# Designing an antibody against a STAS domain-containing protein

Target, a STAS domain-containing protein from Planctomycetaceae: MSTLQCTEPQTSLRVIELLSLPSEEIDAQFRQMEEVEIIDFGHVESVTSWFIASLAKSLLERTSSSPELQIVSTTDQVQRTLTACGLSEFIN

Starting antibody Fv, with its heavy chain (HC) and light chain (LC) each numbered sequentially: VH: QVQLQESGPGLVKPSETLSLTCTVSGSTSRFDLYHWVRQPPGKGLEGLGVIFLKRIAFYNSALMSRVTISKDNSKSQVSLKMSSLTAADTAVYYCARMDFDTGDDVWGQGTTVTVSS VL: DIQMTQSPSSLSASLGDRVTISCSASQGVNGMLNWYQQKPDGTVKLLIYYASRLQSGVPSRFSGSGSGTDYTLTISSLQPEDIATYYCQQGLDLPGTFGGGTKLEIK

This is the structural model for those sequences.
Amino acid sequence: MSTLQCTEPQTSLRVIELLSLPSEEIDAQFRQMEEVEIIDFGHVESVTSWFIASLAKSLLERTSSSPELQIVSTTDQVQRTLTACGLSEFIN
Amino acid sequence: QVQLQESGPGLVKPSETLSLTCTVSGSTSRFDLYHWVRQPPGKGLEGLGVIFLKRIAFYNSALMSRVTISKDNSKSQVSLKMSSLTAADTAVYYCARMDFDTGDDVWGQGTTVTVSS
Amino acid sequence: DIQMTQSPSSLSASLGDRVTISCSASQGVNGMLNWYQQKPDGTVKLLIYYASRLQSGVPSRFSGSGSGTDYTLTISSLQPEDIATYYCQQGLDLPGTFGGGTKLEIK
């Protein structure tokens, strides 16, 4: 008996695509991350302090009902920034 | 409903370290942003730094070697320390809080610091 | 650091005039632009955040616009209580840098 798979749209966020949006819209996206499982930093060299603060707030507000989340494809600089914000537990 | 009150020494000698305290009262969030901003006489506002969460601070790059901002949640206080004072550091010093969710901001009344021999 | 250039540095206008204050950033700030009012007694109040969002309790004669590096605060009909110095501030790269200020006086 094969495992039943449920596919949900937009369980992965690509940061490079978020960075093309106005800052208010990026904040709105972070407020609606309940079902996100992957945040992908592919092609991102650095982020602003506001971006990291907004992301950190969203991640630290997630409830136990949210799925496990991983941050992937980070550069060393992005990893150091995330670690300084107390987000290292999310880094794959 | 959020109120901020700055306190500090008023008069300080050159080369000494400034210590300021901002006492926070009212309804706050762990995600509030706390700013220290100064204004020299007759001049504009200059941001010194921001603290976000207990230990994450962002500093004005021109001043970061001399400025430390810390937060003590048990005392509801945000502190500023600035070393190696000169007369150029004479200013009114404000603390301010921004609610990350609503954008509400509240400023203290400011405390005047004079650096004079 | 992101440098903020404000113009004019001072401005005199008549009651009822439309007043425009400009703010230019040394690099794009992606709409993370605040406008503050400082009254003569030193009281500071946020007017506009996200470049164009009016803060609660601020009169609707205040508006903000702009994108990228160039932003504008507009007072549609100047009132006596608008005597103040106005500052822009970028909020993208914390602690946020302020413009040099625009002192507004009523003729």
């Amino acid at each position: 008996m094969s495992t039943l798979q449920c596919t949900e749209p937009q369980t992965s966020l690509r940061v490079i695509e978020l960075l093309s949006l106005p800052s208010e819209e990026i904040d709105a996206q972070f407020r609606q991350m309940e079902e996100v499982e992957i945040i992908d930093f592919g092609h991102v060299e650095s982020v602003t302090s506001w971006f990291i603060a907004s992301l950190a707030k969203s991640l630290l507000e997630r409830t136990s009902s949210s799925p496990e989340l991983q941050i992937v494809s980070t550069t060393d600089q992005v990893q150091r920034t995330l670690t300084a914000c107390g987000l290292s537990e999310f880094i794959n | 409903q959020v109120q901020l009150q700055e306190s500090g020494p008023g008069l300080v000698k050159p080369s000494e370290t400034l210590s300021l305290t901002c006492t926070v009262s009212g309804s706050t969030s762990r995600f509030d942003l706390y700013h220290w901003v100064r204004q020299p006489p007759g001049k504009g506002l200059e941001g010194l730094g921001v603290i976000f969460l207990k230990r994450i601070a962002f500093y004005n790059s021109a001043l970061m070697s001399r400025v430390t901002i810390s937060k003590d949640n048990s005392k509801s206080q945000v502190s500023l320390k600035m070393s190696s004072l000169t007369a150029a550091d004479t200013a009114v010093y404000y603390c301010a809080r921004m609610d990350f969710d609503t954008g509400d901001d509240v400023w203290g009344q400011g405390t005047t610091v004079t650096v004079s021999s | 650091d992101i440098q903020m250039t404000q113009s004019p540095s001072s401005l005199s206008a008549s009651l009822g005039d439309r007043v425009t204050i400009s703010c230019s950033a040394s690099q794009g700030v992606n709409g993370m632009l605040n406008w503050y009012q400082q009254k003569p007694d030193g009281t500071v109040k946020l007017l506009i955040y996200y470049a164009s969002r009016l803060q609660s309790g601020v009169p609707s004669r205040f508006s903000g616009s702009g994108s990228g590096t160039d932003y504008t605060l507009t007072i549609s009909s100047l009132q006596p209580e608008d005597i103040a110095t106005y500052y822009c501030q970028q909020g993208l790269d914390l602690p946020g840098t302020f413009g040099g200020g625009t002192k507004l006086e009523i003729k």

All structures and binding outcomes described here are computed rather than measured.

## 1. LC L92D/D93E

Problem: How does the starting antibody respond to LC L92D/D93E, two neighbouring mutations in CDR-L3?

Solution: Predicted affinity increases, and this design becomes the current lead. LC L92 packs against target T48 and shares a backbone hydrogen bond with target W50. Aspartate keeps both contacts and adds hydrogen bonds to T48. LC D93 only grazes target S49, whereas the longer glutamate packs against T48 and hydrogen-bonds to the side chain and backbone of S49. Carboxylates make good partners for these hydroxyl-bearing residues, which may explain the gain, though neither mutation can take sole credit.

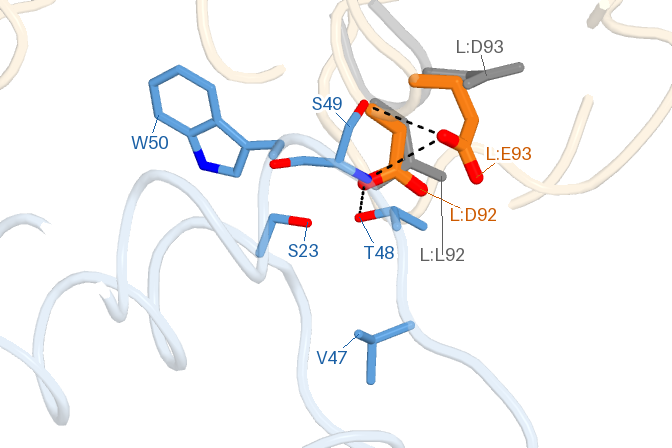
LC L92D/D93E near target T48, S49 and W50, with old side chains in gray, new ones in orange and target residues in blue. Dashes in these pictures mark polar contacts in a single prediction; the text goes by what most predictions agree on, which may be fewer bonds.

## 2. HC I56F and LC D92N

Problem: What happens when HC I56F, in CDR-H2, is combined with LC D92N?

Solution: The pair underperforms the current lead in silico and is dropped. HC I56 touches target C85, and phenylalanine spreads onto A84 and G86 as well. LC N92 keeps its backbone bonds and packing but loses the side-chain hydrogen bond to target T48. These modest changes do not clearly explain the decline, and either mutation could be responsible.

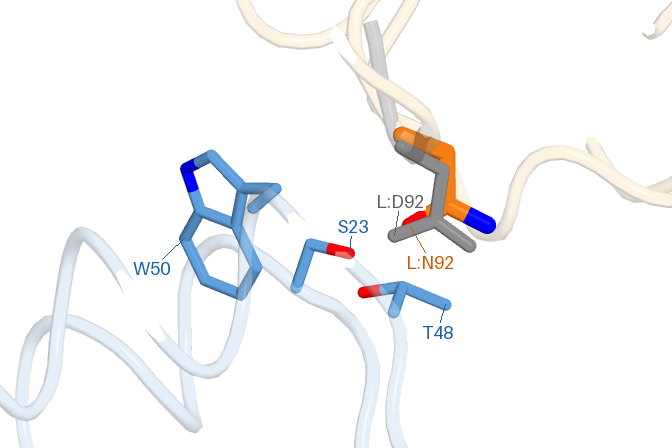
LC D92N near target S23, T48 and W50.

## 3. HC F100L

Problem: What does HC F100L, which trades an aromatic side chain for an aliphatic one in CDR-H3, do to the current lead?

Solution: Predicted affinity falls, so F100 stays. Its ring lies against target W50, A53, S54 and K57, along one helix. Leucine retains only K57 of these, while its backbone picks up a hydrogen bond to target R31. HC L33 and M98 also lose touch with target W50. A broad, flat ring probably covers this helix in a way that leucine cannot.

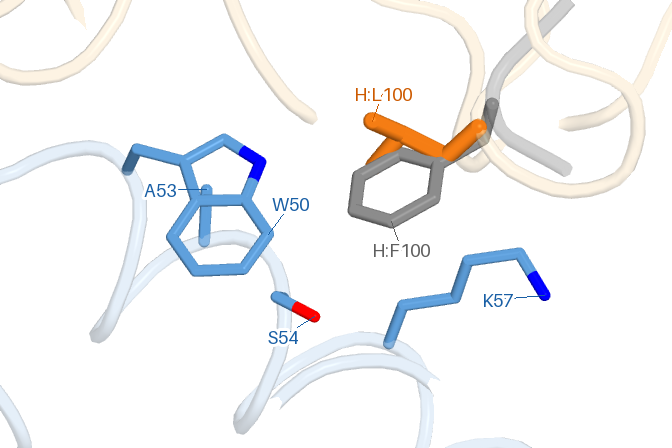
HC F100L near target W50, A53, S54 and K57.

## 4. HC R30E

Problem: How does the charge reversal HC R30E in CDR-H1 fare?

Solution: Predicted affinity is essentially unchanged, and the current lead stands. HC R30 donates a hydrogen bond to the backbone of target L60, while glutamate finds no lasting partner. The bond apparently contributes little, perhaps because water can satisfy a long, flexible arginine just as well.

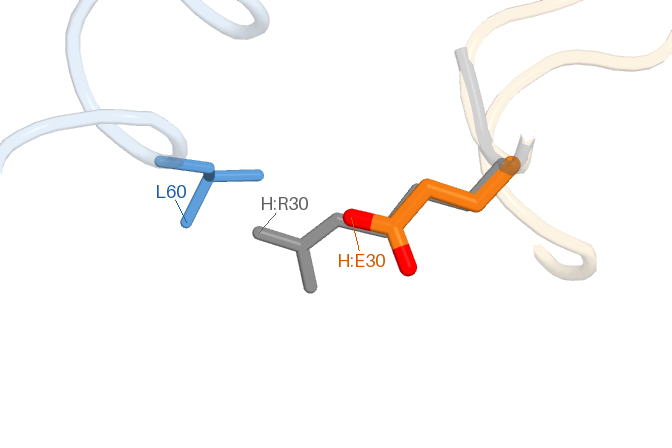
HC R30E near target L60.

## 5. LC Y50K/D92S

Problem: What is the effect of LC Y50K/D92S, which alters CDR-L2 and CDR-L3 together?

Solution: Predicted affinity decreases, and neither mutation is kept. LC Y50 packs against target E24 and hydrogen-bonds to target D27. Lysine forms a salt bridge with D27 but gives up the packing. The small LC S92 loses all contact with target T48, holding only the backbone bond to W50. The new salt bridge seems insufficient to offset these losses, although the cost cannot be divided between the two sites.

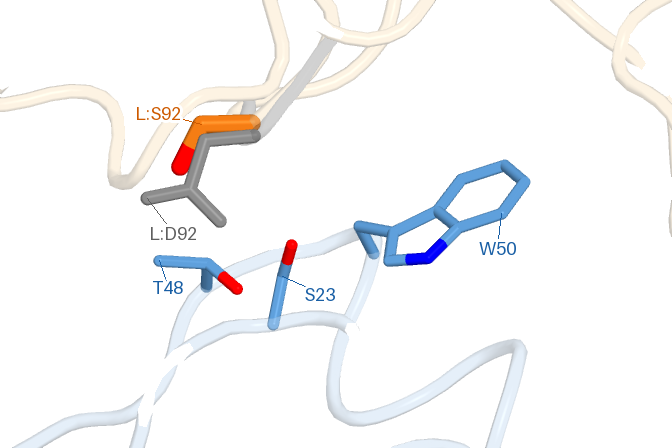
LC D92S near target S23, T48 and W50.

## 6. HC L53D/F100W

Problem: How does HC L53D/F100W, with an acid in CDR-H2 and a larger ring in CDR-H3, compare with the current lead?

Solution: The two are about level in silico, so the lead is retained. Tryptophan preserves the phenylalanine's packing on target W50, A53, S54 and K57, and it also touches and hydrogen-bonds to target D27. Meanwhile, HC D53 largely abandons target L60, a nonpolar partner better matched to leucine. A gain may be cancelling a loss, or both mutations may be nearly neutral.

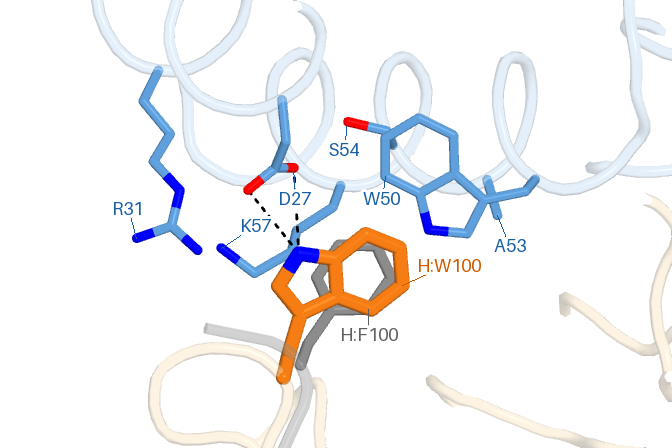
HC F100W near target D27, W50, A53, S54 and K57.

## 7. HC F52D and LC N30Y

Problem: What follows from pairing HC F52D in CDR-H2 with LC N30Y in CDR-L1?

Solution: Predicted affinity falls sharply, and the design is discarded. No reliable binding arrangement emerges, so only the original contacts offer clues. HC F52 rests on target A53 and K57, and the backbone of LC N30 hydrogen-bonds to target S23. Aspartate removes a nonpolar surface, while tyrosine adds bulk where the two backbones meet. Either could disrupt the fit.

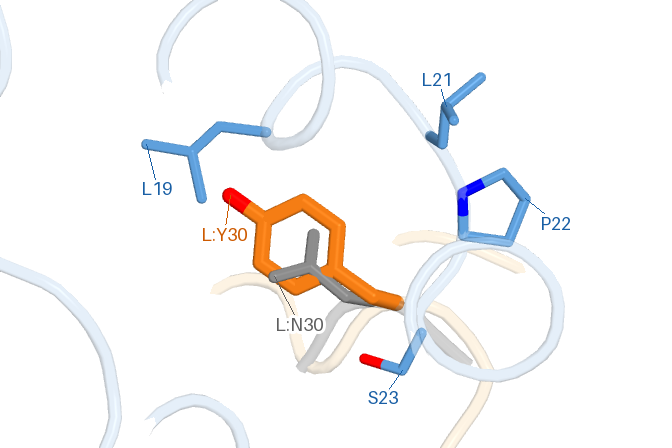
LC N30Y, laid onto the earlier design's pose, near target L21, P22 and S23.

## 8. LC Y50I

Problem: How does the single CDR-L2 mutation LC Y50I perform?

Solution: It underperforms in silico, leaving Y50 in place. Isoleucine still packs against target E24, but it has no hydroxyl to bond with target D27. The neighbouring LC R53 also stops packing on E24. Tyrosine likely suits this acidic patch because it offers both packing and a hydrogen bond, whereas isoleucine and the earlier lysine each supply just one kind of contact.

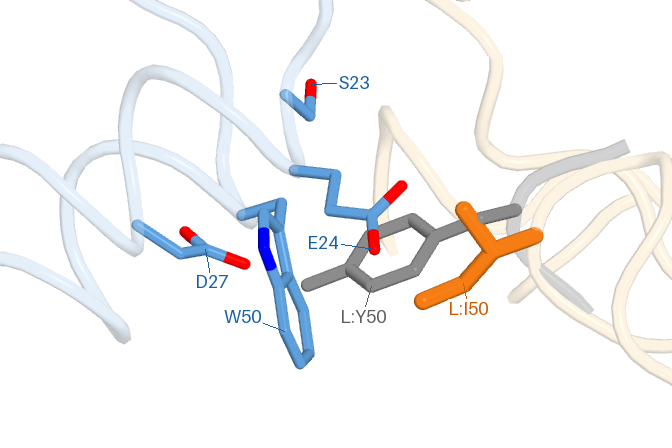
LC Y50I near target S23, E24, D27 and W50.

## 9. HC F58I and LC N30D

Problem: What comes of HC F58I in CDR-H2 together with LC N30D?

Solution: There is a large decrease in predicted affinity, and the current lead stays. The variant has no dependable modelled placement on the target. In the lead, HC F58 spans target S49 and C85, a reach that isoleucine may lack. LC N30D puts a negative charge beside target S23, close to the acidic E24. Both are plausible causes, and this design cannot distinguish them.

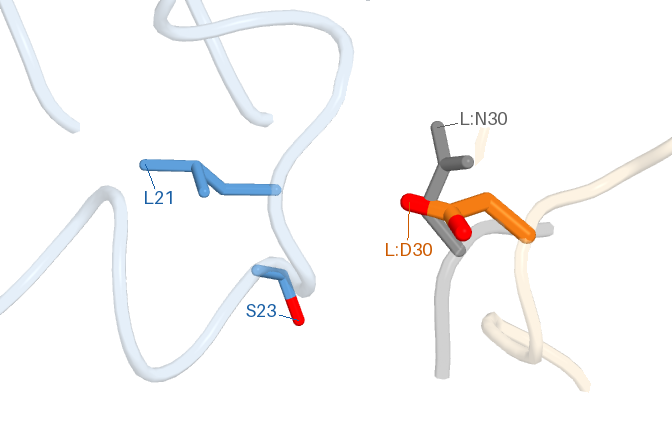
LC N30D near target L21 and S23.

## 10. HC F58A

Problem: What happens when HC F58A trims this side chain to a methyl group?

Solution: Predicted affinity falls steeply, so F58 remains. Again the antibody has no convincing docked position, and here a single mutation accounts for it. The ring probably fills the space between target S49 and C85, and it may also support its own loop. This suggests that F58I could have been enough to damage the previous design, without clearing LC N30D.

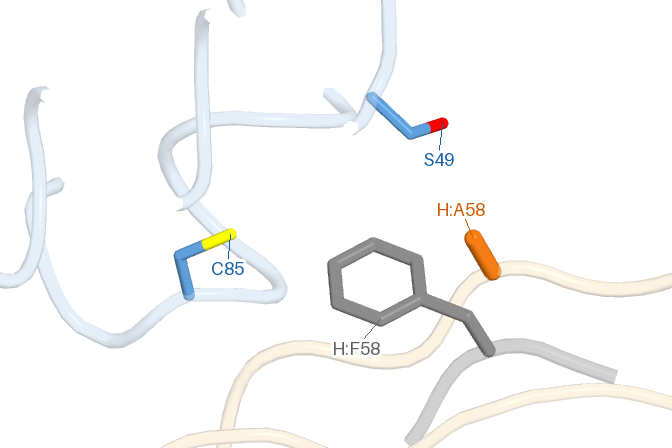
HC F58A near target S49 and C85.

## 11. HC G103R

Problem: How does the current lead respond to a long, basic side chain in CDR-H3, introduced by HC G103R?

Solution: Predicted affinity rises, and this design takes over as the current lead, carrying LC L92D/D93E with it. Glycine makes no persistent contact with the target. Arginine forms a salt bridge with target D27 and packs against target W50. LC Y50 now packs on D27 too, although HC M98 loses its contact with W50. The gain probably comes from one side chain serving both an acid and an aromatic ring, from a previously idle position.

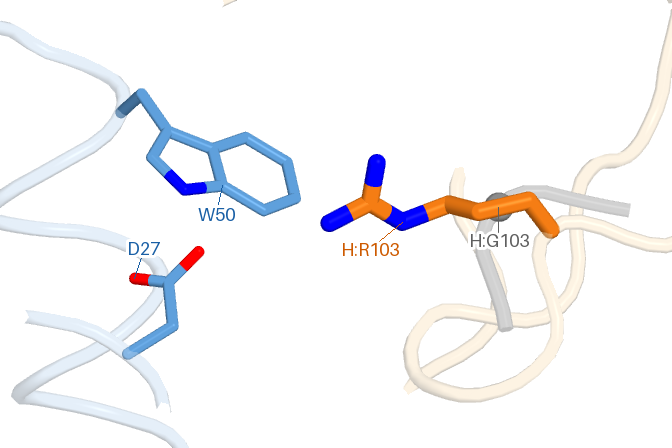
HC G103R near target D27 and W50.

## 12. HC F52R

Problem: What does an arginine do in CDR-H2, as HC F52R?

Solution: This design underperforms by a wide margin in silico and is set aside. Its position on the target cannot be modelled with confidence. HC F52 covers the small, nonpolar target A53 and packs against K57, so arginine would bring a positive charge next to a lysine. Together with the earlier design containing F52D, this suggests that the site favors a hydrophobic ring over either charge.

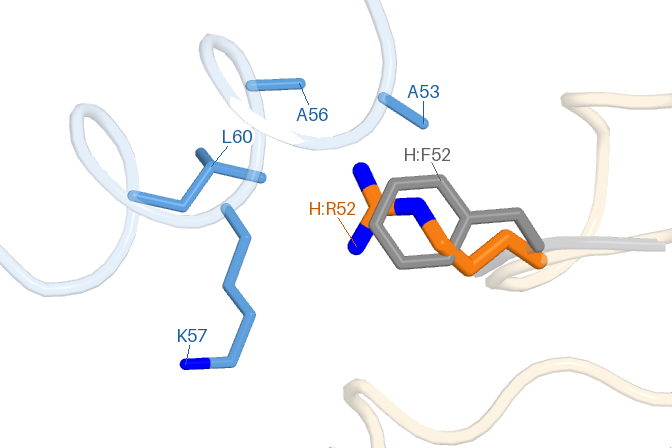
HC F52R, laid onto the earlier design's pose, near target A53, A56, K57 and L60.

## 13. LC D92Y/E93D

Problem: How does CDR-L3 fare with LC D92Y/E93D?

Solution: Predicted affinity decreases, and the current lead is unchanged. LC Y92 still packs against target T48, but loses the side-chain bond to it and the backbone bond to target W50. The shorter LC D93 keeps a hydrogen bond to target S49 while losing the S49 backbone and T48. The bulky ring may shift the loop, though its effect is not isolated here.

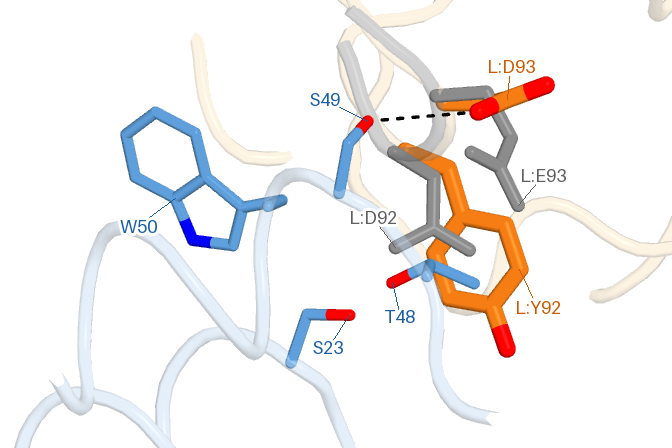
LC D92Y/E93D near target T48, S49 and W50.

## 14. HC I56M

Problem: What is the result of HC I56M, which exchanges a branched side chain for a flexible one?

Solution: Predicted affinity holds about steady, and I56 is retained. Methionine keeps the contact with target C85 and extends to target A56. As with phenylalanine at this position, touching more of the target brings no evident benefit.

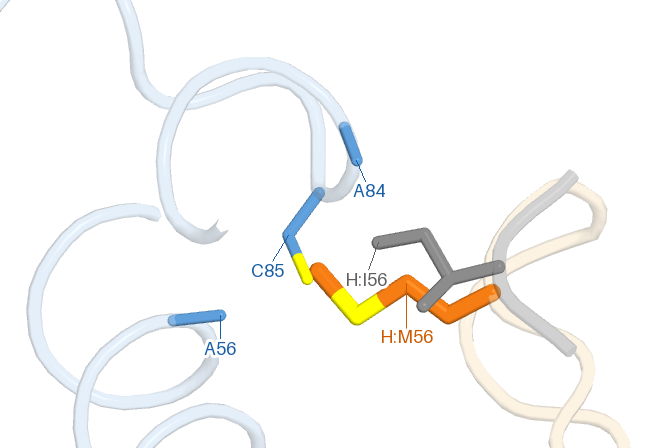
HC I56M near target A56, A84 and C85.

## 15. LC N30S/Y50I

Problem: How does LC N30S/Y50I compare with the current lead?

Solution: It underperforms in silico and is not carried forward. LC N30 hydrogen-bonds to the backbone of target L21, packs on P22 and bonds to S23. Serine preserves only the backbone pairing with S23. LC I50 again touches target E24 but loses D27. Because Y50I lowered predicted affinity by itself in an earlier lead, the cost of N30S remains uncertain.

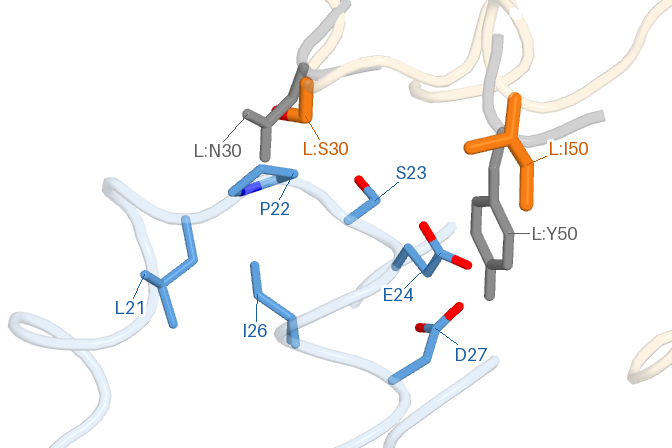
LC N30S/Y50I near target L21, P22, S23, E24 and D27.

## 16. LC D92L

Problem: What happens when LC D92L restores the starting residue at this position?

Solution: Predicted affinity barely moves, so the current lead keeps D92. Leucine loses the side-chain hydrogen bond to target T48, but maintains the packing and the backbone bonds to T48 and W50. That side-chain bond therefore looks dispensable, and its loss is a weak explanation for the earlier declines involving position 92.

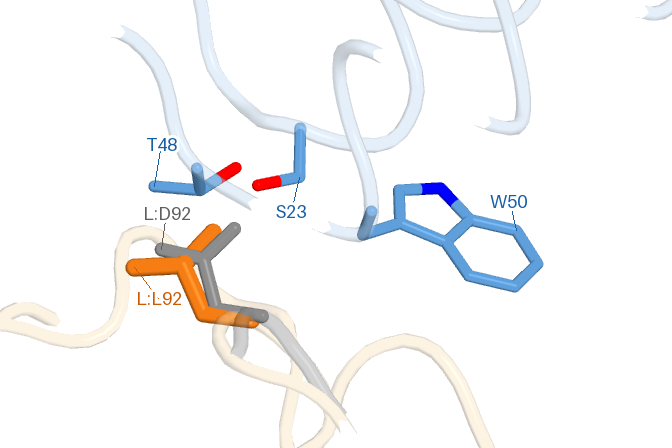
LC D92L near target S23, T48 and W50.

## 17. LC D92Q/E93D

Problem: What is the effect of LC D92Q/E93D on the current lead?

Solution: The design performs about equally in silico and is not adopted. LC Q92 packs on target T48 and keeps the backbone bond to W50, while LC D93 only brushes T48 and S49. Several hydrogen bonds vanish at no clear cost, which the contacts do not explain, so E93 cannot be considered essential either. Comparison with D92Y/E93D points to tyrosine as the liability in that pair.

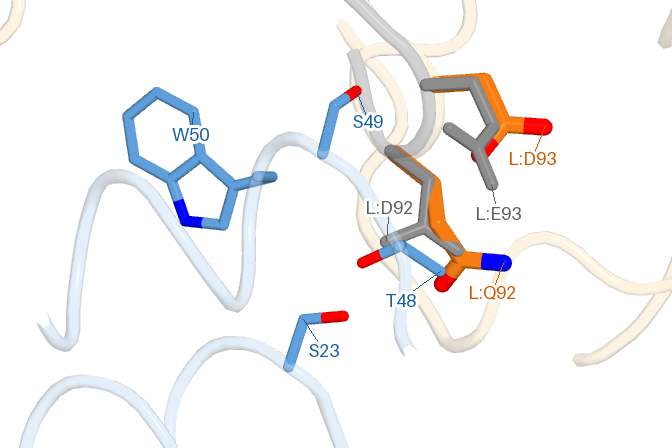
LC D92Q/E93D near target T48, S49 and W50.

## 18. HC F100N

Problem: How does a small, polar side chain perform in CDR-H3, with HC F100N?

Solution: Predicted affinity falls, and F100 is kept. Like leucine, asparagine holds target K57 and gains a backbone bond to target R31, but loses W50, A53 and S54. HC L33 and R103 also leave target W50, and R103 ends up near the like-charged target R31. Since polar and nonpolar replacements both do worse, the missing ring is the likely cause.

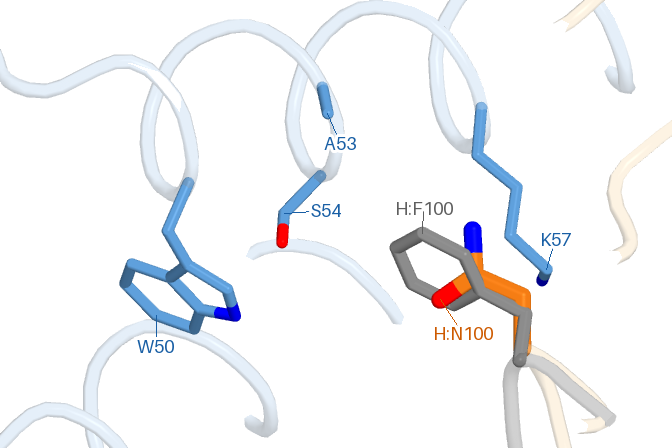
HC F100N near target W50, A53, S54 and K57.

## The final design

The best design combines LC L92D/D93E with HC G103R. Its predicted affinity is far higher than that of the starting antibody, and its interface is modelled with confidence.

Final sequence: VH: QVQLQESGPGLVKPSETLSLTCTVSGSTSRFDLYHWVRQPPGKGLEGLGVIFLKRIAFYNSALMSRVTISKDNSKSQVSLKMSSLTAADTAVYYCARMDFDTRDDVWGQGTTVTVSS VL: DIQMTQSPSSLSASLGDRVTISCSASQGVNGMLNWYQQKPDGTVKLLIYYASRLQSGVPSRFSGSGSGTDYTLTISSLQPEDIATYYCQQGDELPGTFGGGTKLEIK

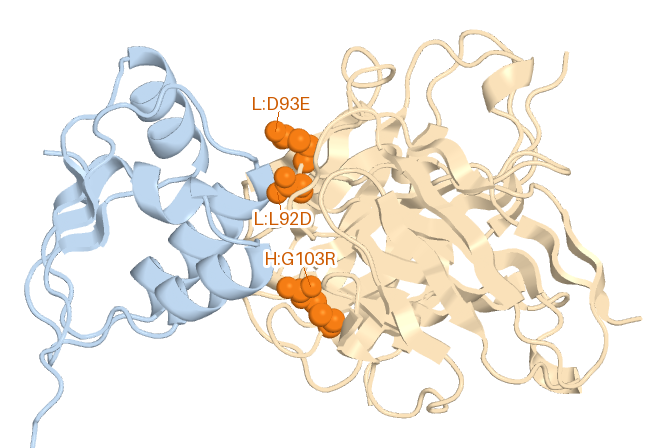
The final complex, with the target in pale blue, the antibody in pale orange and side chains that differ from the start as orange spheres.

## What the predictions favor

The predictions favor aromatic HC side chains along the target helix from S49 to K57. HC F58 meets S49, F52 covers A53 and K57, and F100 spans W50 to K57. Avoid shrinking HC 58 or charging HC 52, which bring the largest predicted losses from single mutations. HC 100 appears to need a ring, with tryptophan a possible alternative.

At the target's acidic E24 and D27, the favored partners combine packing with polar contacts: arginine at HC 103, which also reaches target W50, and tyrosine at LC 50. LC N30 is worth preserving beside target L21 to S23, though it was never mutated alone.

Near target T48 and S49, LC D92/E93 is favored over the starting pair, but neither residue appears indispensable. Leucine or glutamine can occupy LC 92, whereas tyrosine is best avoided. HC 30 and HC 56 show some tolerance, and an extra contact there is no guarantee of higher predicted affinity.